# Mutating an antibody Fv against a maize ARM repeat protein

The target is an ARM repeat superfamily protein from Zea mays, possibly just one domain of it. The starting antibody sits on a largely helical surface, where polar side chains lie beside a hydrophobic patch.

Target sequence: MSRASWAAEGCAGAWAAEKVERALDQRRMKVVEIGGAQELLNVLEGAKDDKTRKETLKALAALSKSEEAAGFLDKVGAYAIVSSTPDSQEYAEIQTYKTSLLTAFDQLKS

Starting Fv: VH: QVQLQQPGTELVKPGASVKLSCKASGYDFTSSNMHWVKQRPGQGLEWIGHIRLRIDIINYNEKFKRMATLTVDKSSSTAYMQLSSLTSEDSAVYYCARAGIRLLLGMDYWGQGTSVTVSS VL: EIQMTQTTSSLSASLGDRVTISCRASQDILSLLNWYQQKPDGTVKLLIYYAKTLHSGVPSRFSGSGSGTDYSLTISNLEQEDIATYFCQQVDYNSSTFGGGTKLEIK

Predicted starting complex, target first:
């Protein structure tokens, strides 16, 4: 999948920023449609090492920036898998990504 | 050659308990989820619950959580479901089924089912 | 809780026919829907997952369609071996709900 322009900032007006955001959302849903989200969840659930957990959580957190993609992740089972992933002293980003994902899922609940 | 082997029949008296087995072979038992499904004669399928073996999480249908208990023996690749305080309403076929990797929670292999008859 | 409704409980058709079996969810299920075939001997097979994706080894005369709350299974060129009951299933990480089933008989 492509990550081009996900970090676009300040160099264009609100019009250009909106176009970049829409392109990123379309790519996130494309990953969902081709089964990439399920692949990432399978890798996370089966991971034996923290480096794999960190990289996988990073990818899942990026997907979850779209409300539609976050909804799919929650429905497929991401909440329990993410919350059961061990924290890490060596890779503190794991706790950050877990918090970002669980917060996104909690915001979907009514 | 995924196989889920279940005993064919169990006869039990009302009020008793039964422990149903599902022996898995042909795949890495701990890498998939194991589900249990009830079907009364002439009726539809009811999901009872599952064990997510990679993370050891068990989820139950609320309807069944007071009478069903799911366990596994990883060394023998066998899943178990204990049903307690049985009544005639519990006479049914009980299936185990594996949820396939990359099938978005689809149950791609099913056992043949165990027919449980509760009679006095 | 999500309810899955198959309004047609039984259906009779002739060999070679095209039939469509409907399944409706009580809310949007994001295409997280599976179809199963249960033969008269009790054997259950997965036909379709994620609403439209054909499971490996399933004949191409089976197809799935729909989104949101409304889903369908279509069987074209009905064959004798298609005598079965067909169930839709909504899937959730914590739970699952089956439809009531549609029994298909061939004249």
């Amino acid at each position: 999948m492509s990550r081009a322009s996900w970090a676009a900032e300040g160099c264009a007006g609100a019009w250009a920023a909106e176009k970049v955001e829409r392109a990123l959302d379309q790519r996130r849903m494309k990953v969902v449609e081709i089964g990439g989200a399920q692949e990432l969840l399978n890798v996370l659930e089966g991971a034996k090492d923290d480096k794999t957990r960190k990289e996988t959580l990073k990818a899942l957190a990026a997907l979850s920036k779209s409300e539609e993609a976050a909804g799919f992740l929650d429905k497929v089972g991401a909440y329990a898998i993410v919350s059961s992933t061990p924290d890490s002293q060596e890779y503190a980003e794991i706790q950050t990504y877990k918090t970002s994902l669980l917060t996104a899922f909690d915001q979907l609940k009514s | 050659q995924v196989q889920l082997q279940q005993p064919g029949t169990e006869l039990v008296k009302p009020g008793a308990s039964v422990k149903l087995s599902c022996k898995a072979s042909g795949y890495d038992f701990t890498s998939s989820n194991m589900h249990w499904v009830k079907q009364r004669p002439g009726q539809g399928l009811e999901w009872i619950g599952h064990i997510r073996l990679r993370i050891d999480i068990i989820n139950y249908n609320e309807k069944f959580k007071r009478m069903a208990t799911l366990t596994v023996d990883k060394s023998s690749s066998t899943a178990y479901m204990q049903l307690s305080s049985l009544t005639s309403e519990d006479s049914a076929v009980y299936y185990c089924a594996r949820a396939g990797i990359r099938l978005l929670l689809g149950m791609d292999y099913w056992g043949q089912g165990t027919s449980v008859t509760v009679s006095s | 809780e999500i309810q899955m409704t198959q309004t047609t409980s039984s259906l009779s058709a002739s060999l070679g026919d095209r039939v469509t079996i409907s399944c409706r969810a009580s809310q949007d299920i994001l295409s997280l829907l599976n179809w199963y075939q249960q033969k008269p001997d009790g054997t259950v097979k997965l036909l379709i997952y994620y609403a439209k994706t054909l499971h490996s080894g399933v004949p191409s005369r089976f197809s799935g369609s729909g989104s949101g709350t409304d889903y369908s299974l279509t069987i074209s060129n009905l064959e004798q071996e298609d005598i079965a009951t067909y169930f839709c299933q909504q899937v959730d990480y914590n739970s699952s709900t089956f439809g009531g089933g549609t029994k298909l008989e061939i004249k």

All structures and effects here come from computational prediction, so real binding may differ. Binder residues carry a VH or VL label, the rest belong to the target, and numbering is sequential along each chain.

## VH Asn33 to Asp and VH Leu104 to Tyr

VH Asn33, in CDR-H1, grazes the target's Glu45, while VH Leu104, in CDR-H3, packs against Gln38. According to the structural model, the two mutations sharply decrease binding. No reliable pose emerges. An aspartate beside Glu45 could be repelled, though the tyrosine may also contribute.

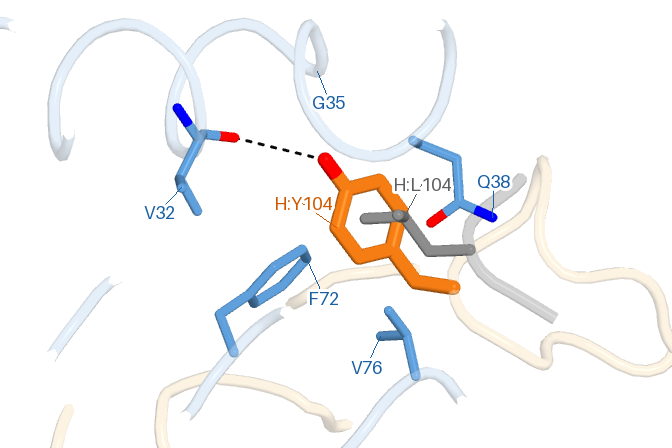
VH Leu104 to Tyr near Gln38, Phe72 and Val76, with the old side chain gray, the new one orange and target residues blue. Here and below, any dashes link polar atoms that lie close in one sampled model; the text counts only contacts that most of the models share.

## VH Asn33 to Asp and VH Ile57 to Met

The same aspartate now accompanies a mutation in CDR-H2, where VH Ile57 brushes Ala80. This is likely a much poorer binder than the starting design. Its placement is uncertain; charge repulsion remains plausible, but the flexible methionine could also be responsible.

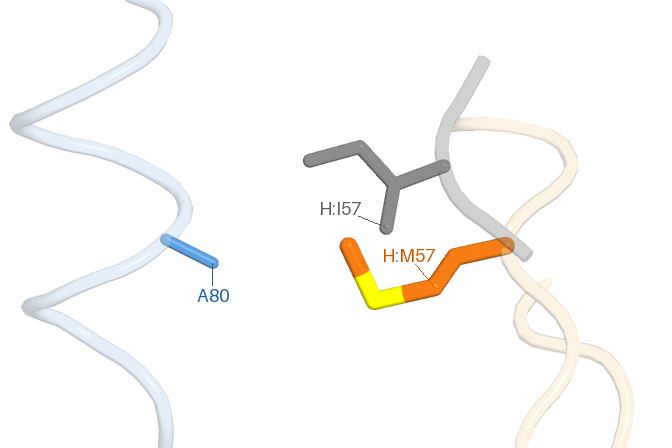
VH Ile57 to Met beside the target's Ala80.

## VH Ile57 to Met and VH Leu104 to Tyr

This variant enlarges the residue on Gln38 and replaces the one skimming Ala80. Following these mutations, the Fv is predicted to bind far more weakly. It has no dependable pose even with VH Asn33 intact, so the aspartate cannot account for every loss.

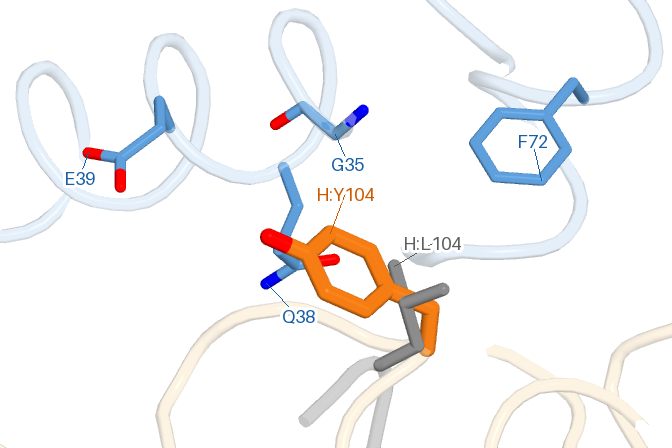
VH Leu104 to Tyr, overlaid on the earlier pose, near Gln38, Glu39 and Phe72.

## VH Leu104 to Tyr and VL Asn94 to Ser

VH Leu104 rests on Gln38, whereas VL Asn94, in CDR-L3, makes no lasting contact. The variant's predicted grip is much looser than before. The model cannot place it confidently. The recurring tyrosine may fit poorly among the starting loops, although it never appears alone.

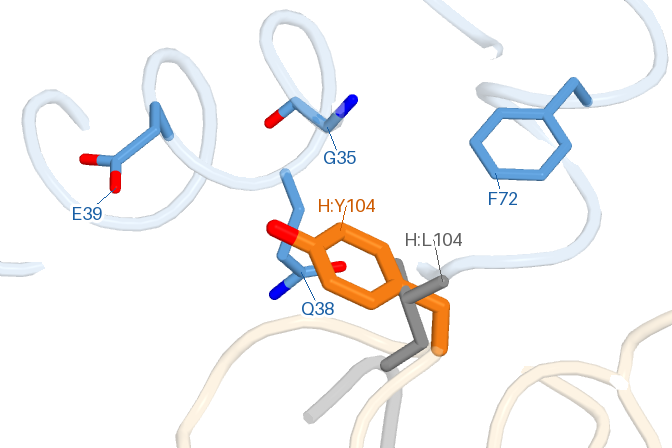
VH Leu104 to Tyr, superposed on the earlier pose, beside Gly35, Gln38 and Phe72.

## VH Ile101 to Ser and VL Leu32 to Phe

VH Ile101, in CDR-H3, lightly touches Asn42, and VL Leu32, in CDR-L1, lies against Phe72 and Val76. The model predicts that the pair greatly reduces binding. With no settled pose, I can only suggest that serine removes useful hydrophobic bulk or that phenylalanine crowds the patch.

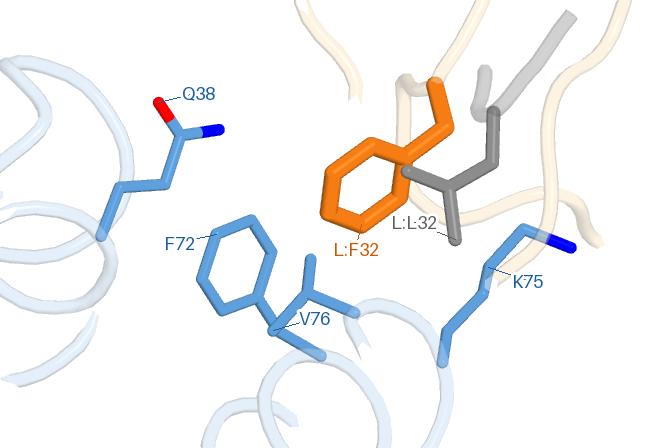
VL Leu32 to Phe near the target's Phe72, Lys75 and Val76.

## VH Arg54 to Leu and VH Leu104 to Ile

VH Arg54, in CDR-H2, hydrogen-bonds to the side chain and backbone of Asn42 and leans on Glu45; VH Leu104 meets Gln38. The result is likely a far poorer binder than the starting design. It finds no convincing pose. Leucine may suit these polar surroundings badly, or isoleucine's branching may disturb CDR-H3.

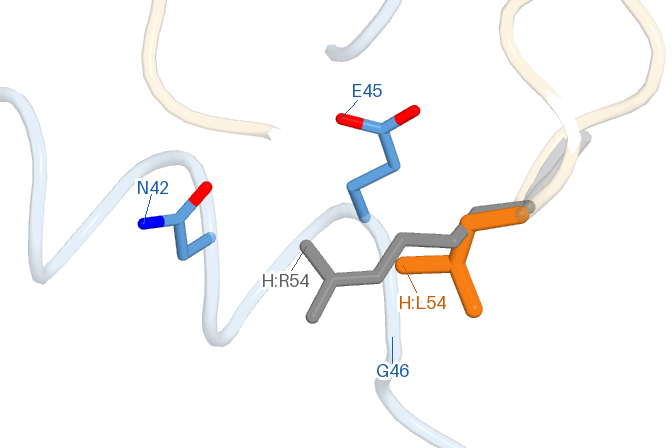
VH Arg54 to Leu, laid onto the earlier pose, near Asn42, Glu45 and Gly46.

## VH Ile55 to Val and VH Arg102 to Gln

VH Ile55, in CDR-H2, packs on Glu45 and Ile81, and VH Arg102, in CDR-H3, forms a salt bridge with Glu39. After these mutations, binding is expected to be much weaker. The pose becomes unreliable, perhaps because valine offers less packing surface and glutamine cannot pair with an acid's charge.

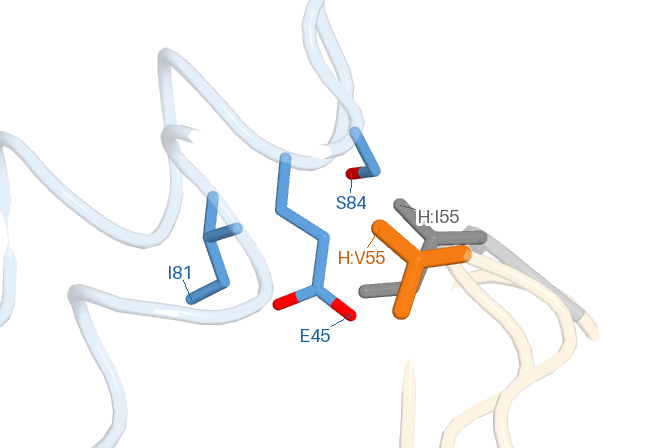
VH Ile55 to Val, overlaid on the earlier pose, near Glu45, Ile81 and Ser84.

## VH Arg54 to Lys and VH Gly106 to Ala

VH Arg54 engages Asn42 and Glu45, while VH Gly106, in CDR-H3, has no steady contact. This variant's modelled grip is tighter than before, and it becomes the best design so far.

VH Lys54 keeps the packing on Glu45 but gives up the hydrogen bonds to Asn42, so those are evidently dispensable. Elsewhere, VH Arg52 gains packing on Ile81, VH Ile57 on Ala80 and VH Leu104 on Phe72. VH Ala106 stays off the target but may stiffen its loop. Either mutation could explain the gain, and both are carried forward.

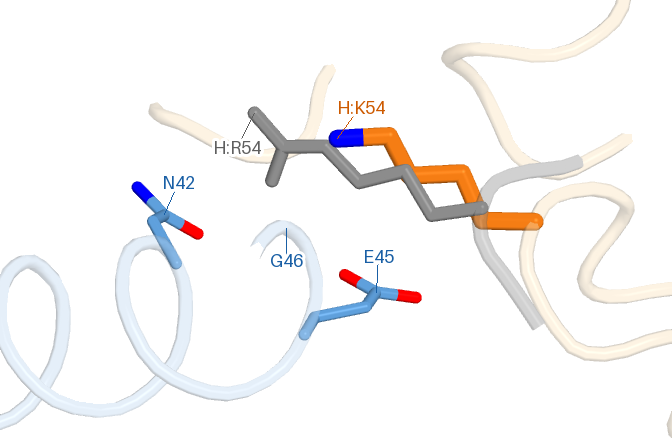
VH Arg54 to Lys beside the target's Asn42, Glu45 and Gly46.

## VH Arg102 to Met and VL Tyr93 to Ile

VH Arg102 pairs with Glu39. VL Tyr93, in CDR-L3, covers Val76, Gly77 and Ala80 and makes a backbone-to-backbone hydrogen bond with Lys75. According to the model, these mutations strongly decrease binding. No trustworthy pose remains, plausibly because both a positive charge and a broad ring are gone.

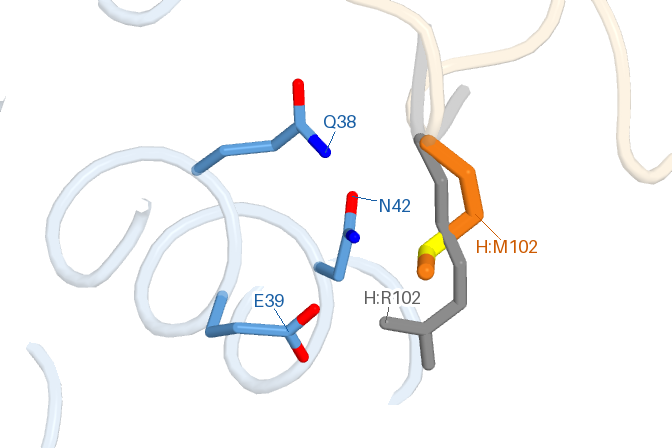
VH Arg102 to Met, superposed on the earlier pose, near Gln38, Glu39 and Asn42.

## VH Ile101 to Val and VH Leu104 to Ile

VH Ile101 now packs on Asn42, and VH Leu104 on Gln38 and Phe72. This variant is likely a poorer binder than the best design so far. VH Val101 trades its packing for a backbone hydrogen bond to Asn42, while VH Ile104 keeps both partners. Lost hydrophobic bulk may matter, but the contacts do not clearly explain the drop.

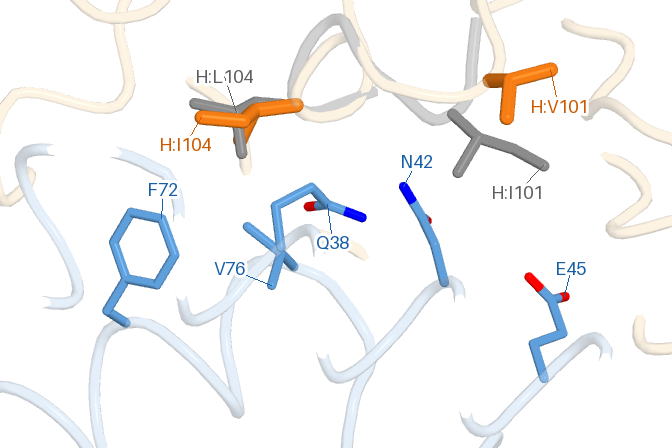
VH Ile101 to Val and VH Leu104 to Ile, with Gln38, Asn42 and Phe72.

## VH Ile57 to Val and VL Leu32 to Val

VH Ile57 sits on Ala80, and VL Leu32 spans Phe72, Lys75 and Val76. With both shortened, the Fv is predicted to bind far more weakly. Its position is no longer well defined, possibly because the valines fall short of the hydrophobic surface.

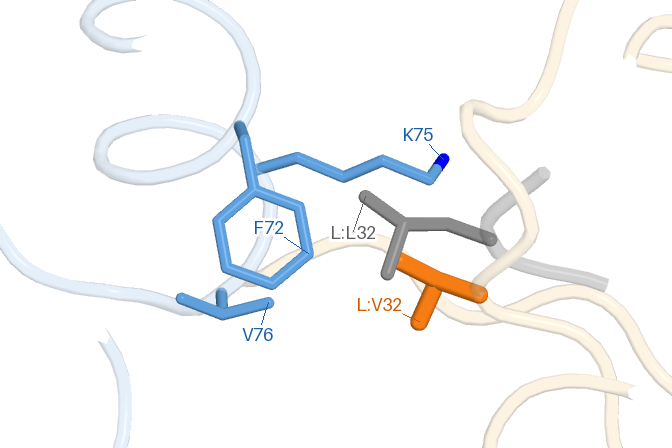
VL Leu32 to Val near the target's Phe72, Lys75 and Val76.

## VH Arg52 to Tyr and VH Leu53 to Pro

In CDR-H2, VH Arg52 forms a salt bridge with Glu45 and packs on Ile81; VH Leu53 has no stable contact. The variant's computed grip is tighter than before, making it the best design so far.

VH Tyr52 packs on Ala80, with no salt bridge, and VH Pro53 stays clear of the target. VH Lys54 moves from Glu45 to Ser84, VH Ile55 leaves Ile81 and gains Ser83, and VH Ile101 leaves Asn42. The binder seems to reseat, perhaps because proline constrains the loop while the ring suits alanine's small nonpolar surface. Both mutations are kept, their contributions unresolved.

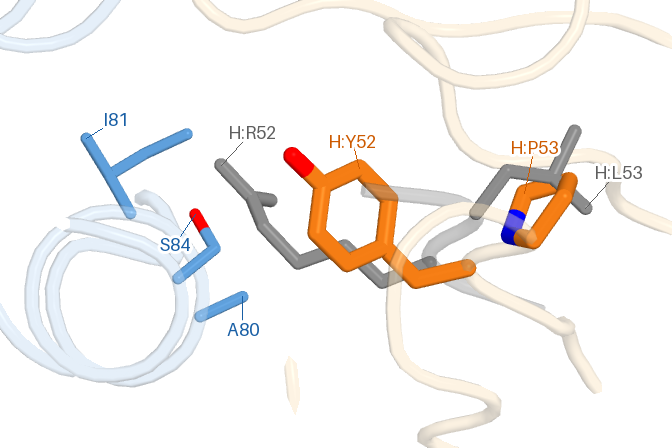
VH Arg52 to Tyr and VH Leu53 to Pro near Ala80, Ile81 and Ser84, with the old binder laid onto the new pose.

## VH Ile101 to Phe and VH Leu104 to Tyr

In the current pose, VH Ile101 touches Leu41, Glu45 and Val76, and VH Leu104 touches Gln38 and Val76. According to the model, these mutations increase binding, and both enter the best design so far.

VH Phe101 lies across Gly77, Ala80 and Ile81, its backbone hydrogen-bonding to Gln38, while VH Tyr104 packs on Gln38 and Phe72. VH Arg102 loses its backbone bond to Gln38 but packs on Asn42 and bonds to that residue's backbone. VL Asn94 gains a hydrogen bond to Asp74, and VL Asp92 loses a salt bridge with Lys75.

Glycine and alanine probably leave room for a flat ring. VH Tyr104 featured in earlier losses, so its fit may depend on the reseated loops or the accompanying phenylalanine.

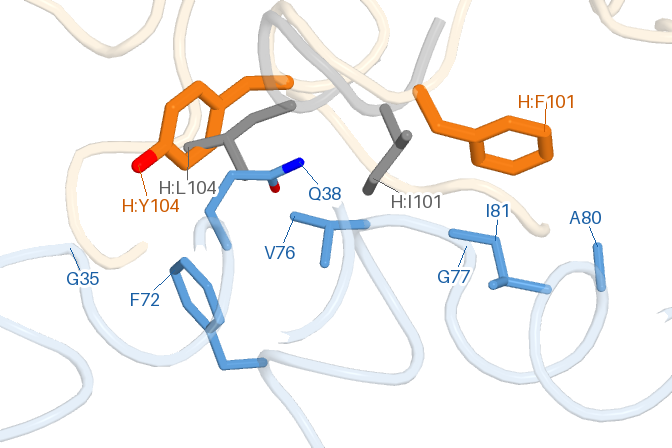
VH Ile101 to Phe and VH Leu104 to Tyr, with Gln38, Phe72, Gly77, Ala80 and Ile81.

## VH Leu105 to Tyr and VL Tyr93 to Val

VH Leu105, in CDR-H3, contacts Val76; VL Tyr93 covers Gly77 and Ala80 and bonds to the Lys75 backbone. This is likely a much poorer binder than the best design so far. The model offers no firm pose. Losing the VL ring is again a suspect, though the larger VH residue could crowd Val76.

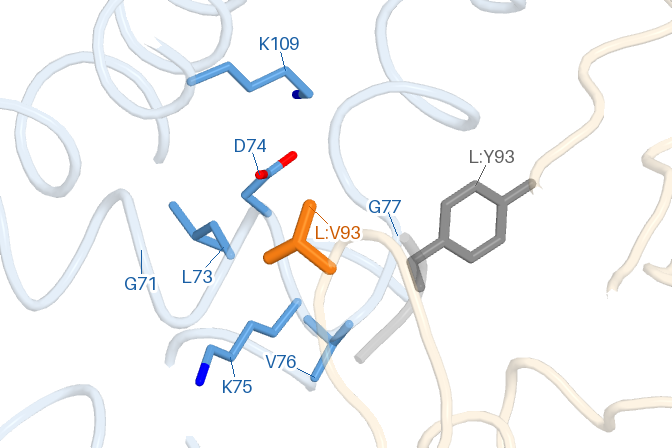
VL Tyr93 to Val, overlaid on the earlier pose, near Lys75, Val76 and Gly77.

## VH Ser31 to Tyr and VH Lys54 to Asn

VH Ser31, in CDR-H1, just reaches Glu45, and VH Lys54 rests on Ser84. Following these mutations, predicted binding is about as strong as before, and neither is retained. VH Tyr31 still only grazes Glu45. VH Asn54 hydrogen-bonds to Ser84 while VH Ile55 loses its packing there, perhaps an even exchange.

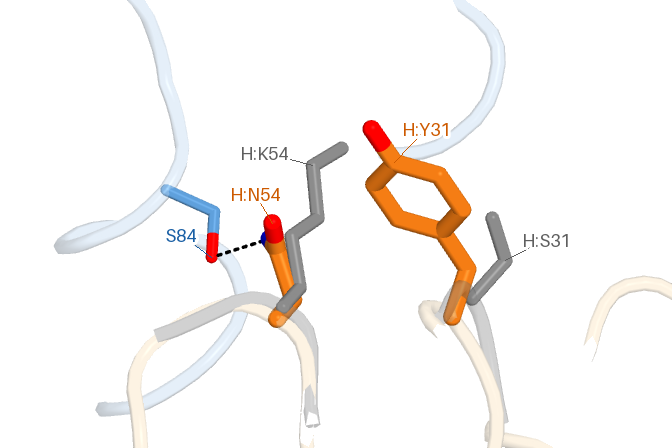
VH Ser31 to Tyr and VH Lys54 to Asn, with the target's Ser84.

## VH Phe101 to Tyr and VH Tyr104 to Arg

VH Phe101 covers Gly77, Ala80 and Ile81 and bonds through its backbone to Gln38; VH Tyr104 meets Gln38 and Phe72. The variant's predicted grip is far looser than before.

VH Tyr101 keeps Gly77 and Ile81 but loses Ala80 and the backbone bond. VH Arg104 packs on and hydrogen-bonds to Gln38 but abandons Phe72, and VH Arg102 lets go of Asn42. The added hydroxyl and charge probably suit this nonpolar patch poorly, though their effects cannot be separated.

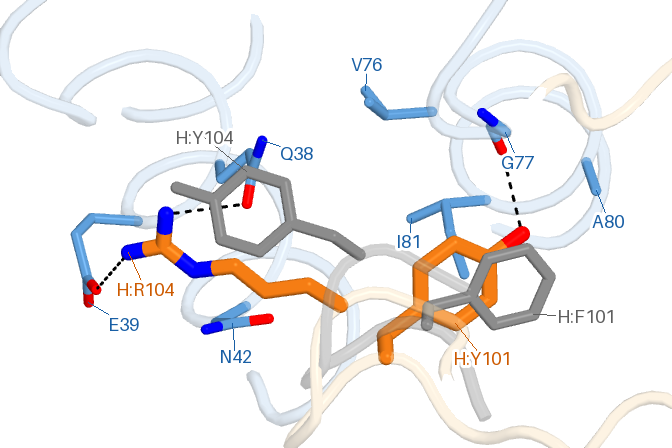
VH Phe101 to Tyr and VH Tyr104 to Arg, with Gln38, Asn42, Gly77, Ala80 and Ile81.

## The best design and what the target wants

The best design overall carries VH Arg52 to Tyr, Leu53 to Pro, Arg54 to Lys, Ile101 to Phe, Leu104 to Tyr and Gly106 to Ala. It is predicted to bind far better than the start, with a confidently modelled interface.

Final Fv: VH: QVQLQQPGTELVKPGASVKLSCKASGYDFTSSNMHWVKQRPGQGLEWIGHIYPKIDIINYNEKFKRMATLTVDKSSSTAYMQLSSLTSEDSAVYYCARAGFRLYLAMDYWGQGTSVTVSS VL: EIQMTQTTSSLSASLGDRVTISCRASQDILSLLNWYQQKPDGTVKLLIYYAKTLHSGVPSRFSGSGSGTDYSLTISNLEQEDIATYFCQQVDYNSSTFGGGTKLEIK

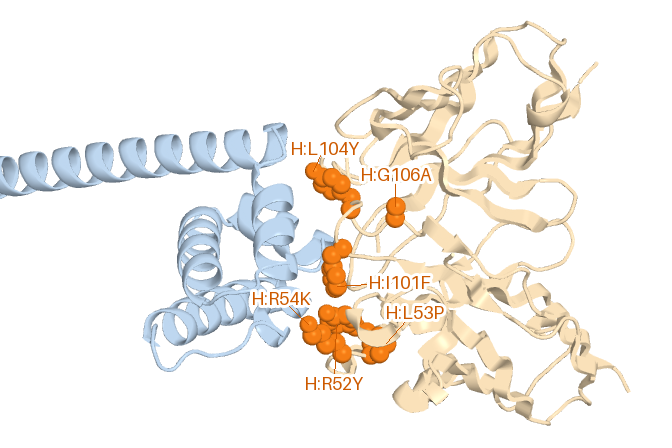
The final complex, with the target pale blue, the binder pale orange and side chains that differ from the start as orange spheres.

The predictions favor broad hydrophobic coverage from Phe72 to Ile81. The rings of VH Phe101, VH Tyr52 and VL Tyr93 gather around Ala80, alongside VH Ile57. VH Tyr104 and VL Leu30, Leu32 and Tyr50 surround Phe72, and VH Leu105 covers Val76.

Around this patch, they favor VH Arg102, which now pairs with Glu45, and hydrogen bonds from VH Phe101 to Gln38, VL Tyr93 to Lys75 and VL Asn94 to Asp74. VH Ile55 packs on Ser83 and Ser84, and lysine or asparagine seems acceptable at VH position 54.

Since every mutation comes paired, the warnings are tentative. The predictions argue against an acid near Glu45, neutralizing VH Arg102, removing the VL Tyr93 ring, resizing VL Leu32, or adding polarity to the CDR-H3 residues on the hydrophobic patch.